# A minibinder against a MORN repeat variant

The target was a MORN repeat variant from Aquisalinus luteolus.

Target sequence: MIIQDCESGVIFEERYYFEGEHHRDEGPAIIERNAEGFVDHEEFIQDGRYSRADGPAIIDTDPNSKIIKKEEWYLDGKCHRADGPAIIERDPSTGKVVKQEYWSNGKKYDPPDNNLPNLNP

Starting binder: QRRFVARRGLSIDLGAGFRSRLEDVDGQPVLHLPNQPPLTVTEEQLAAVIREAFREMFGEDALEESEALRIARNALKRARAAQ

Predicted complex (target, then binder):
């Protein structure tokens, strides 16, 4: 599916499907742009499930500040990230992280003692 | 005598030859479908058209109602801005 401005040619929405489900082999299966053509939303989906191995599967970017205001990491339909928070939200004006959550294989967890000094009391 | 005028609004191409055009005419969203008179549509009516097209291309439940409403809402917002 493509939704496009007839005069400017800007593509506002792209949605890729295979056998009736959202799917794209490489790149996001859903892309949204503003009137200037800036990509402000992306979703990576394979076989109808959110999935991306090398980055967030869902990305929201503020078109004015260029700050990624929300990202969510998924692998095979499960919220998951091995090396950091799987869900991050940022203030779109400052870039300051205002929410983060850690997930492994669809289960939320508390990160290991990175807030407790192991050598420095 | 007759001039070609660039089409206004948004092209909505769902694939498999399904193509429509959505424009805002004096605050009224108007949907152009092949071989049909233009239709003034609500958000819900536009979502129903999109969902039916997906059902014809990909089968039952190919597009959830909430997703069709989101697509329709965004298309109407953009068509209003493009006038």
């Amino acid at each position: 599916m493509i939704i496009q401005d007839c005069e400017s040619g800007v593509i506002f929405e792209e949605r890729y499907y295979f056998e009736g489900e959202h799917h794209r082999d490489e790149g996001p299966a859903i892309i949204e742009r503003n009137a200037e053509g800036f990509v402000d939303h992306e979703e990576f989906i394979q076989d109808g499930r959110y999935s991306r191995a090398d980055g967030p599967a869902i990305i929201d970017t503020d078109p004015n500040s260029k700050i990624i205001k929300k990202e969510e990491w998924y692998l095979d339909g499960k919220c998951h990230r091995a090396d950091g928070p799987a869900i991050i939200e940022r203030d779109p004006s400052t870039g300051k992280v205002v929410k983060q959550e850690y997930w492994s294989n669809g289960k939320k967890y508390d990160p290991p003692d990175n807030n407790l000094p192991n050598l420095n009391p | 005598q007759r001039r070609f005028v660039a089409r206004r609004g948004l092209s909505i191409d769902l694939g498999a030859g399904f193509r429509s055009r959505l424009e805002d005419v004096d605050g009224q969203p108007v949907l152009h479908l092949p071989n049909q008179p233009p239709l003034t549509v609500t958000e819900e009516q536009l979502a129903a058209v999109i969902r039916e097209a997906f059902r014809e291309m990909f089968g039952e439940d190919a597009l959830e109602e909430s997703e069709a409403l989101r697509i329709a809402r965004n298309a109407l917002k953009r068509a209003r801005a493009a006038q």

Every structure and every change in binding described here was computed, not measured.

## The first strand and its neighbours

The first variant, L10Q, was predicted to bind far more weakly than the starting design. Leu10, on the binder's first strand, had rested against the target's Ile3, Asp5 and Phe12; with glutamine there, the binder could not be placed reliably. A polar amide was probably a poor match for the hydrophobic Ile3 and Phe12.

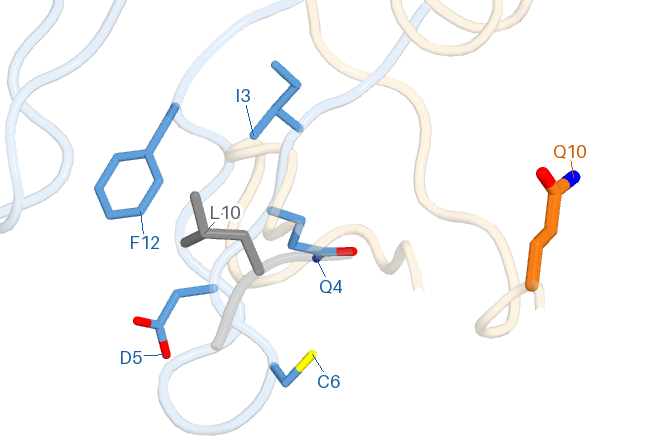
L10Q laid onto the earlier pose near target Ile3, Asp5 and Phe12, with the old side chain gray, the new one orange and target residues blue. In every panel, a dashed line is a polar contact in that particular model; the discussion ignores those that don't recur across predictions.

G9I/R21Y/A62S/I71N was expected to be a weaker binder than the start, which remained the current lead. Binder Gly9 and Arg21 had both met target Cys6, binder Ala62 had grazed target Gly20, and Ile71 on the third helix had leaned on target Met1 and Arg15. No dependable complex emerged, and the loss could not be assigned to any one substitution.

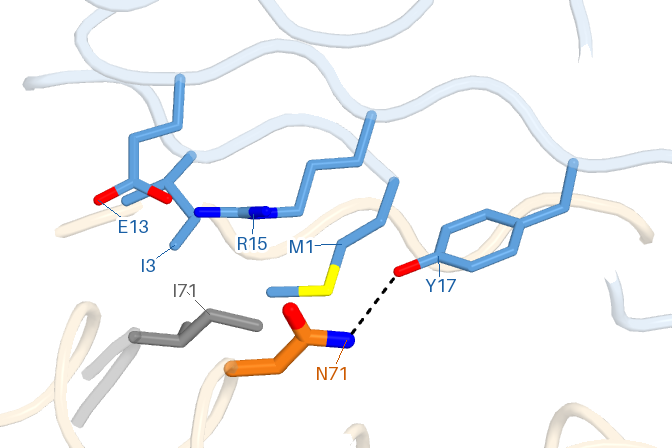
I71N beside target Met1, Ile3, Glu13, Arg15 and Tyr17.

With L14G, the design was predicted to bind far more weakly. Leu14, further along the binder's first strand, had lain against target Met1, and without it the binding mode became uncertain. Glycine removes a hydrophobic side chain and makes a strand more flexible, and either effect could have contributed.

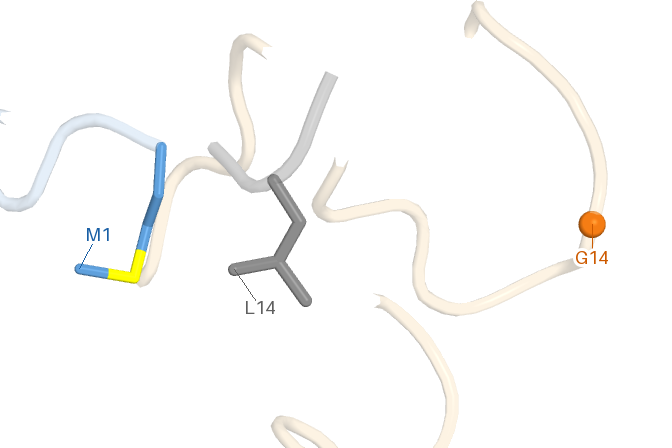
L14G laid onto the earlier pose beside target Met1.

D13F left predicted binding about the same and was not kept. Binder Asp13 had paired with target Ile2 through a backbone hydrogen bond. Phenylalanine preserved that bond and added side-chain contact with Ile2, to no evident benefit, suggesting that this strand position worked mainly through its backbone.

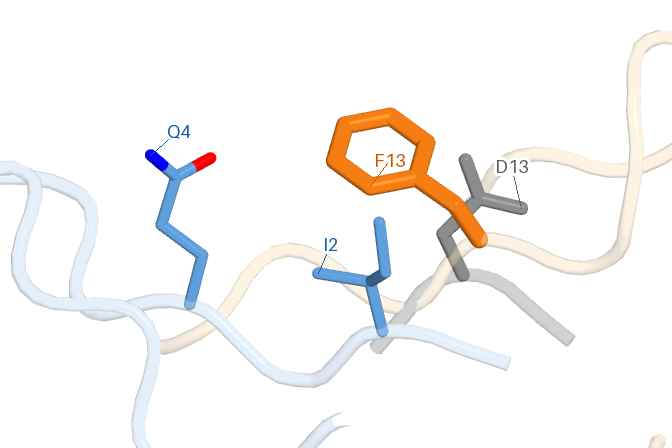
D13F beside target Ile2 and Gln4.

I71D was expected to make a weaker binder. It put a carboxylate where binder Ile71 had nestled against target Met1 and Arg15, and left no trustworthy pose. Although aspartate can pair with arginine, this spot seemed to prefer a nonpolar group, presumably to cover the methionine and the arginine's aliphatic stem.

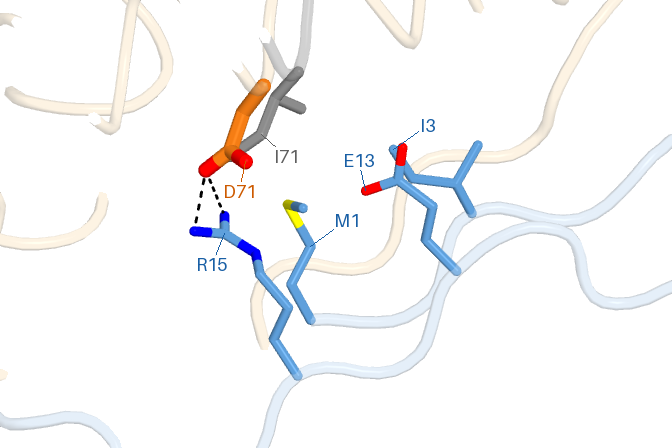
I71D with target Met1, Ile3, Glu13 and Arg15.

The variant R8Q/G9A/I12V/H32F was predicted to bind far more weakly. In the binder's loop, Arg8 had only brushed target Cys6 and Glu7, while Gly9 had made a backbone hydrogen bond to that cysteine. Binder Ile12 had sat against target Ile3, and binder His32 had no lasting contact. Disturbing the loop and first strand was a plausible cause, but the variant had no reliable placement and the substitutions could not be separated.

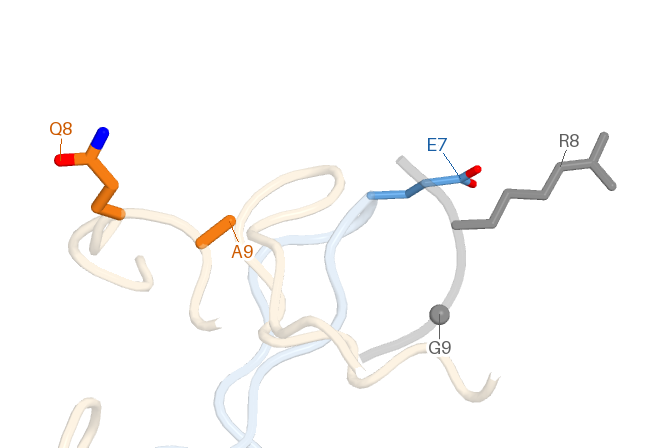
G9A and R8Q laid onto the earlier pose near target Glu7.

## The third helix and the charged patch

A6V/L10V/R70K/I71V was expected to bind about as tightly as the current lead, and was not carried forward. Binder Val10 still reached target Ile3 and Phe12, and binder Val71 still met target Met1 and Arg15, so smaller aliphatic residues seemed tolerable in this combination. Binder Lys70 lost the arginine's salt bridges to target Glu32 and Glu43, and binder Arg78 lost its bridge to target Glu13. New contacts, including binder Val6 against target Glu7, may have offset those losses.

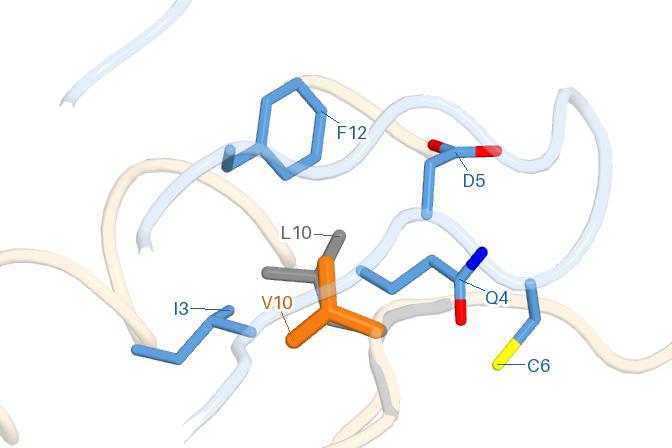
L10V among target Ile3, Gln4, Asp5 and Phe12.

R70Y was predicted to bind more tightly and became the current lead. Binder Arg70 had formed salt bridges with target Glu32 and Glu43, but had also held its positive charge close to target Arg15. Tyrosine instead lay against Arg15 and hydrogen-bonded to Glu32. Trading repulsion for packing probably explained the gain, which came despite the loss of binder Arg78's salt bridge to target Glu13.

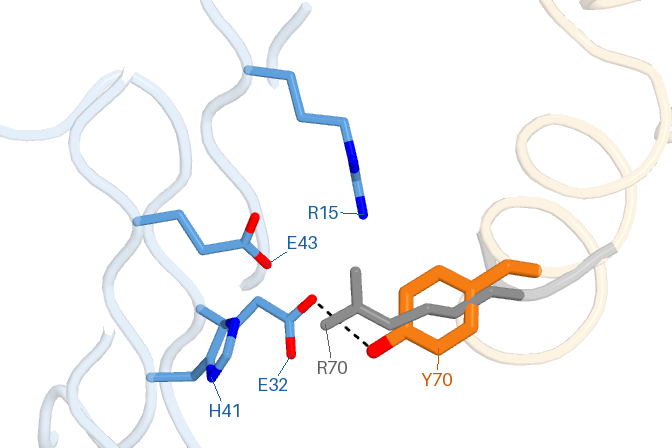
R70Y with target Arg15, Glu32, His41 and Glu43.

Changing that residue again, with Y70N, gave what was expected to be a weaker binder. The short asparagine scarcely reached target Arg15 and made no hydrogen bond to target Glu32. Binder Glu67 also lost its hydrogen bond to target Tyr17, although binder Arg78 regained its salt bridge. Removing the positive charge was apparently only part of tyrosine's advantage; its ring and reach seemed to matter too.

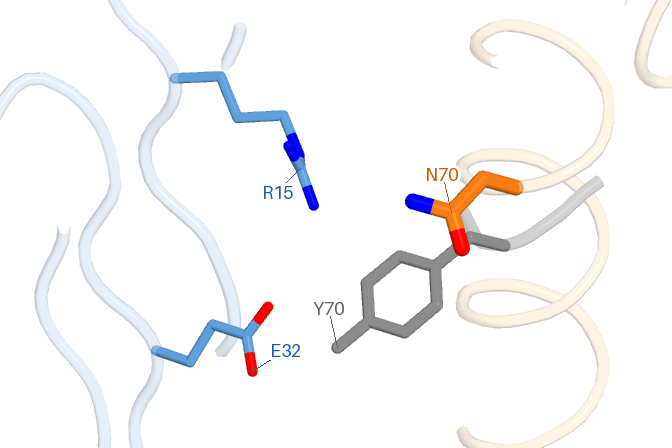
Y70N beside target Arg15 and Glu32.

## The second helix and the strands

L10Y/F54D/E67V/R78Q was predicted to bind far more weakly. Besides changing binder Leu10, it removed the second helix's Phe54 from target Tyr17. It also replaced binder Glu67, which had bonded to target Arg15, Tyr17 and His22, and binder Arg78, which had met target Phe12 and the Arg33 backbone. With so much of the interface altered, no convincing complex formed and no single cause stood out.

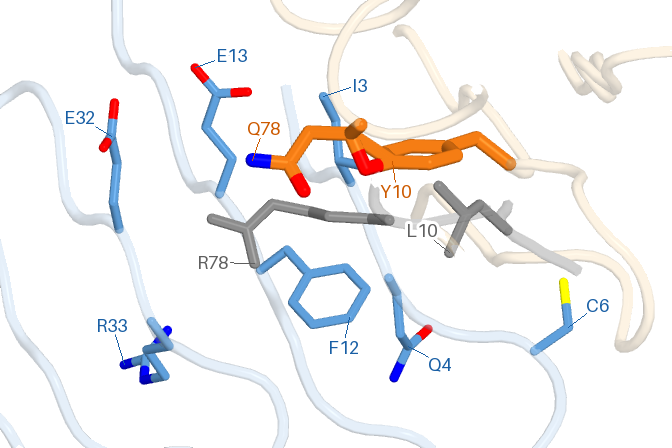
L10Y and R78Q with target residues including Ile3, Phe12, Glu13 and Arg33.

F54W was expected to be a far weaker binder than the current lead. Tryptophan still contacted target Tyr17, as binder Phe54 had, but binder Phe58, a helical turn away, lost its contact with that tyrosine. The larger ring may have crowded the site, though this modest change in contacts hardly explained so large a drop.

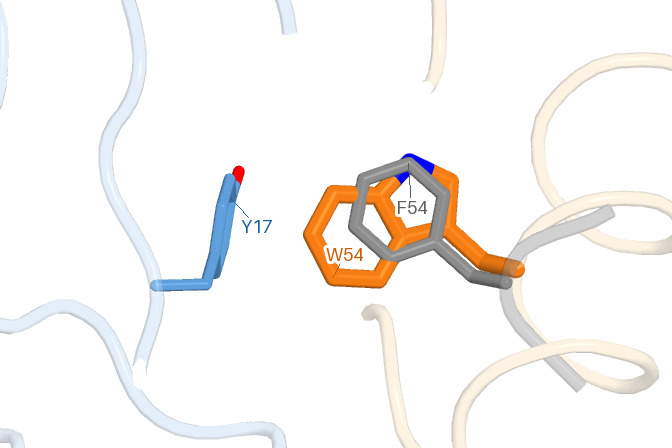
F54W beside target Tyr17.

The L10H variant was predicted to bind far more weakly. Where binder Leu10 had covered target Ile3 and Phe12, histidine left the binder without a well-defined pose. Taken with the glutamine and valine variants, this suggested a site that accepted aliphatic side chains and disfavored polar ones.

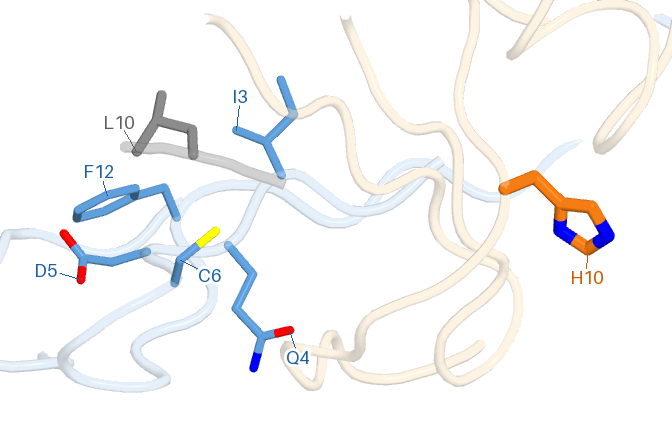
L10H laid onto the earlier pose near target Ile3, Asp5 and Phe12.

F18Y was expected to make a stronger binder, and it joined R70Y in the current lead. Neither phenylalanine nor tyrosine at this position on the binder's second strand touched the target consistently, so the contacts did not explain the gain. An effect on the binder's own fold was possible.

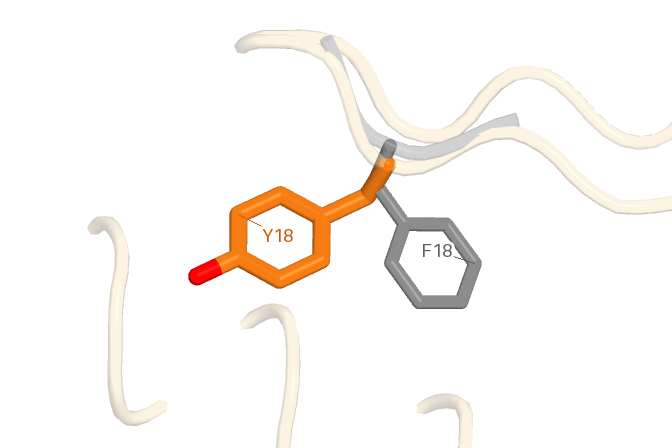
F18Y, with no target residue close enough to be drawn.

## The helices and the target's N-terminal edge

With I50L/N74R/L76I/K77R, the design was predicted to bind more tightly, and all four substitutions entered the current lead. Binder Asn74 had only skimmed target Glu13, whereas the longer, positive arginine formed salt bridges with target Glu13 and Glu32. The other three positions made no steady contact before or after. Elsewhere, binder Phe54 gained contact with target Met1, binder Ala62 settled against target Gly20, and binder Ser11 added a hydrogen bond to the target's Gln4 backbone. Binder Phe58 and Tyr70 lost their packing against target Tyr17 and Arg15, respectively. The new salt bridges were an attractive explanation, but N74R was never tested alone.

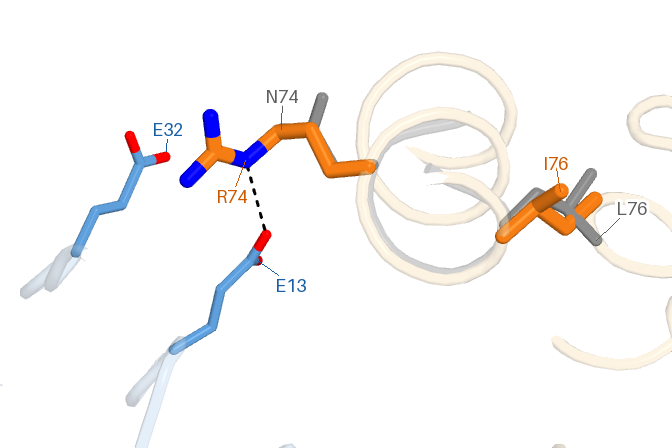
N74R and L76I with target Glu13 and Glu32.

L14F was predicted to bind more weakly. Like leucine, phenylalanine lay against target Met1, and the binder even gained contacts, from its Ile12 to target Met1 and its Phe58 to target Tyr17. The contacts therefore gave no clear reason for the loss. Since glycine had also done poorly here, leucine's size and shape may simply have fitted best.

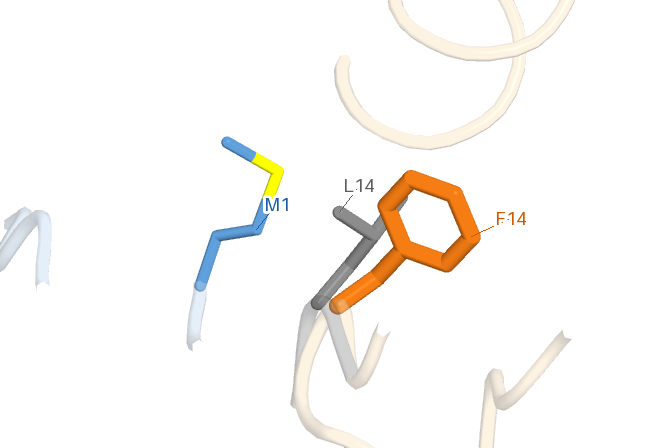
L14F beside target Met1.

G9W/D13Q/L63W/R78L was expected to be a far weaker binder. Binder positions 9 and 13 kept their backbone hydrogen bonds, and the tryptophans added contacts, Trp9 with target Cys6 and Trp63 with target Met1 and Tyr17. Binder Leu78 stayed against target Phe12 but lacked arginine's hydrogen bond to the target's Arg33 backbone. Binder Leu10 and Phe54 lost touch with target Asp5 and Met1, respectively, and binder Ser11 lost its added hydrogen bond. The bulky rings may have unsettled the existing fit, but no substitution could be singled out.

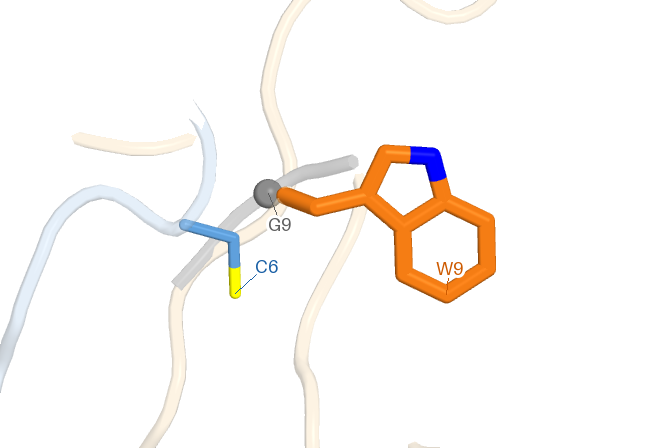
G9W beside target Cys6.

F54W, now made in the updated current lead, was again predicted to bind far more weakly. Binder Phe54 had touched both target Met1 and Tyr17, whereas tryptophan kept only Tyr17. Binder Phe58 also lost its packing against target Glu19, as did binder Tyr70 against target Glu32. The same outcome in two backgrounds supported the idea that the larger ring disturbed how the helices sat on the target.

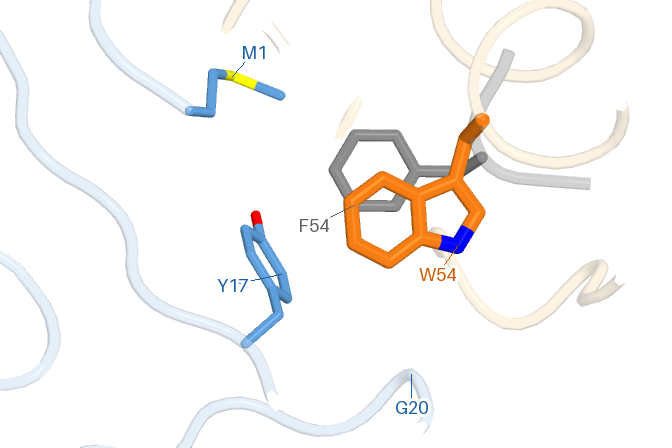
F54W with target Met1, Tyr17 and Gly20.

## The whole interface

The best design carried F18Y/I50L/R70Y/N74R/L76I/K77R. It was predicted to bind far more tightly than the start, and its interface was modelled with confidence.

Final binder: QRRFVARRGLSIDLGAGYRSRLEDVDGQPVLHLPNQPPLTVTEEQLAAVLREAFREMFGEDALEESEALYIARRAIRRARAAQ

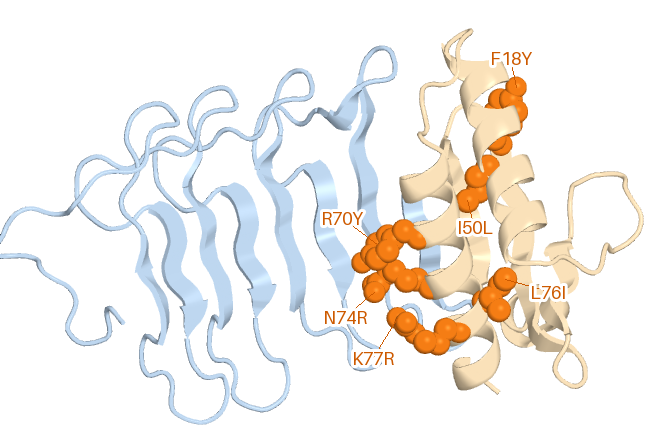
The final complex, with the target pale blue, the binder pale orange and side chains that differ from the start as orange spheres.

The predictions favored a binder that paired its backbone with the target's N-terminal edge, through binder Gly9, Ser11 and Asp13 to target Cys6, Gln4 and Ile2. Alternating with these, the binder's aliphatic Leu10, Ile12 and Leu14 covered target Phe12, Ile3 and Met1. On the binder's helices, the preferred arrangement placed phenylalanine at 54 against target Met1 and Tyr17, with Phe58 by target Glu19 and Gly20, and an aliphatic residue at 71 against target Met1 and Arg15.

At the charged patch, they favored tyrosine at binder position 70, uncharged beside target Arg15 and long enough to reach target Glu32. The best model also paired binder Glu67 with target Arg15, binder Arg74 with target Glu13 and Glu32, and binder Arg78 with target Phe12 and the Arg33 backbone, although none of these three positions was varied alone.

The changes to avoid in the binder were polar residues at 10, aspartate at 71, glycine or phenylalanine at 14, and tryptophan at 54. Added bulk and extra contacts did not reliably improve predicted binding; matching each site's shape and charge appeared to matter more.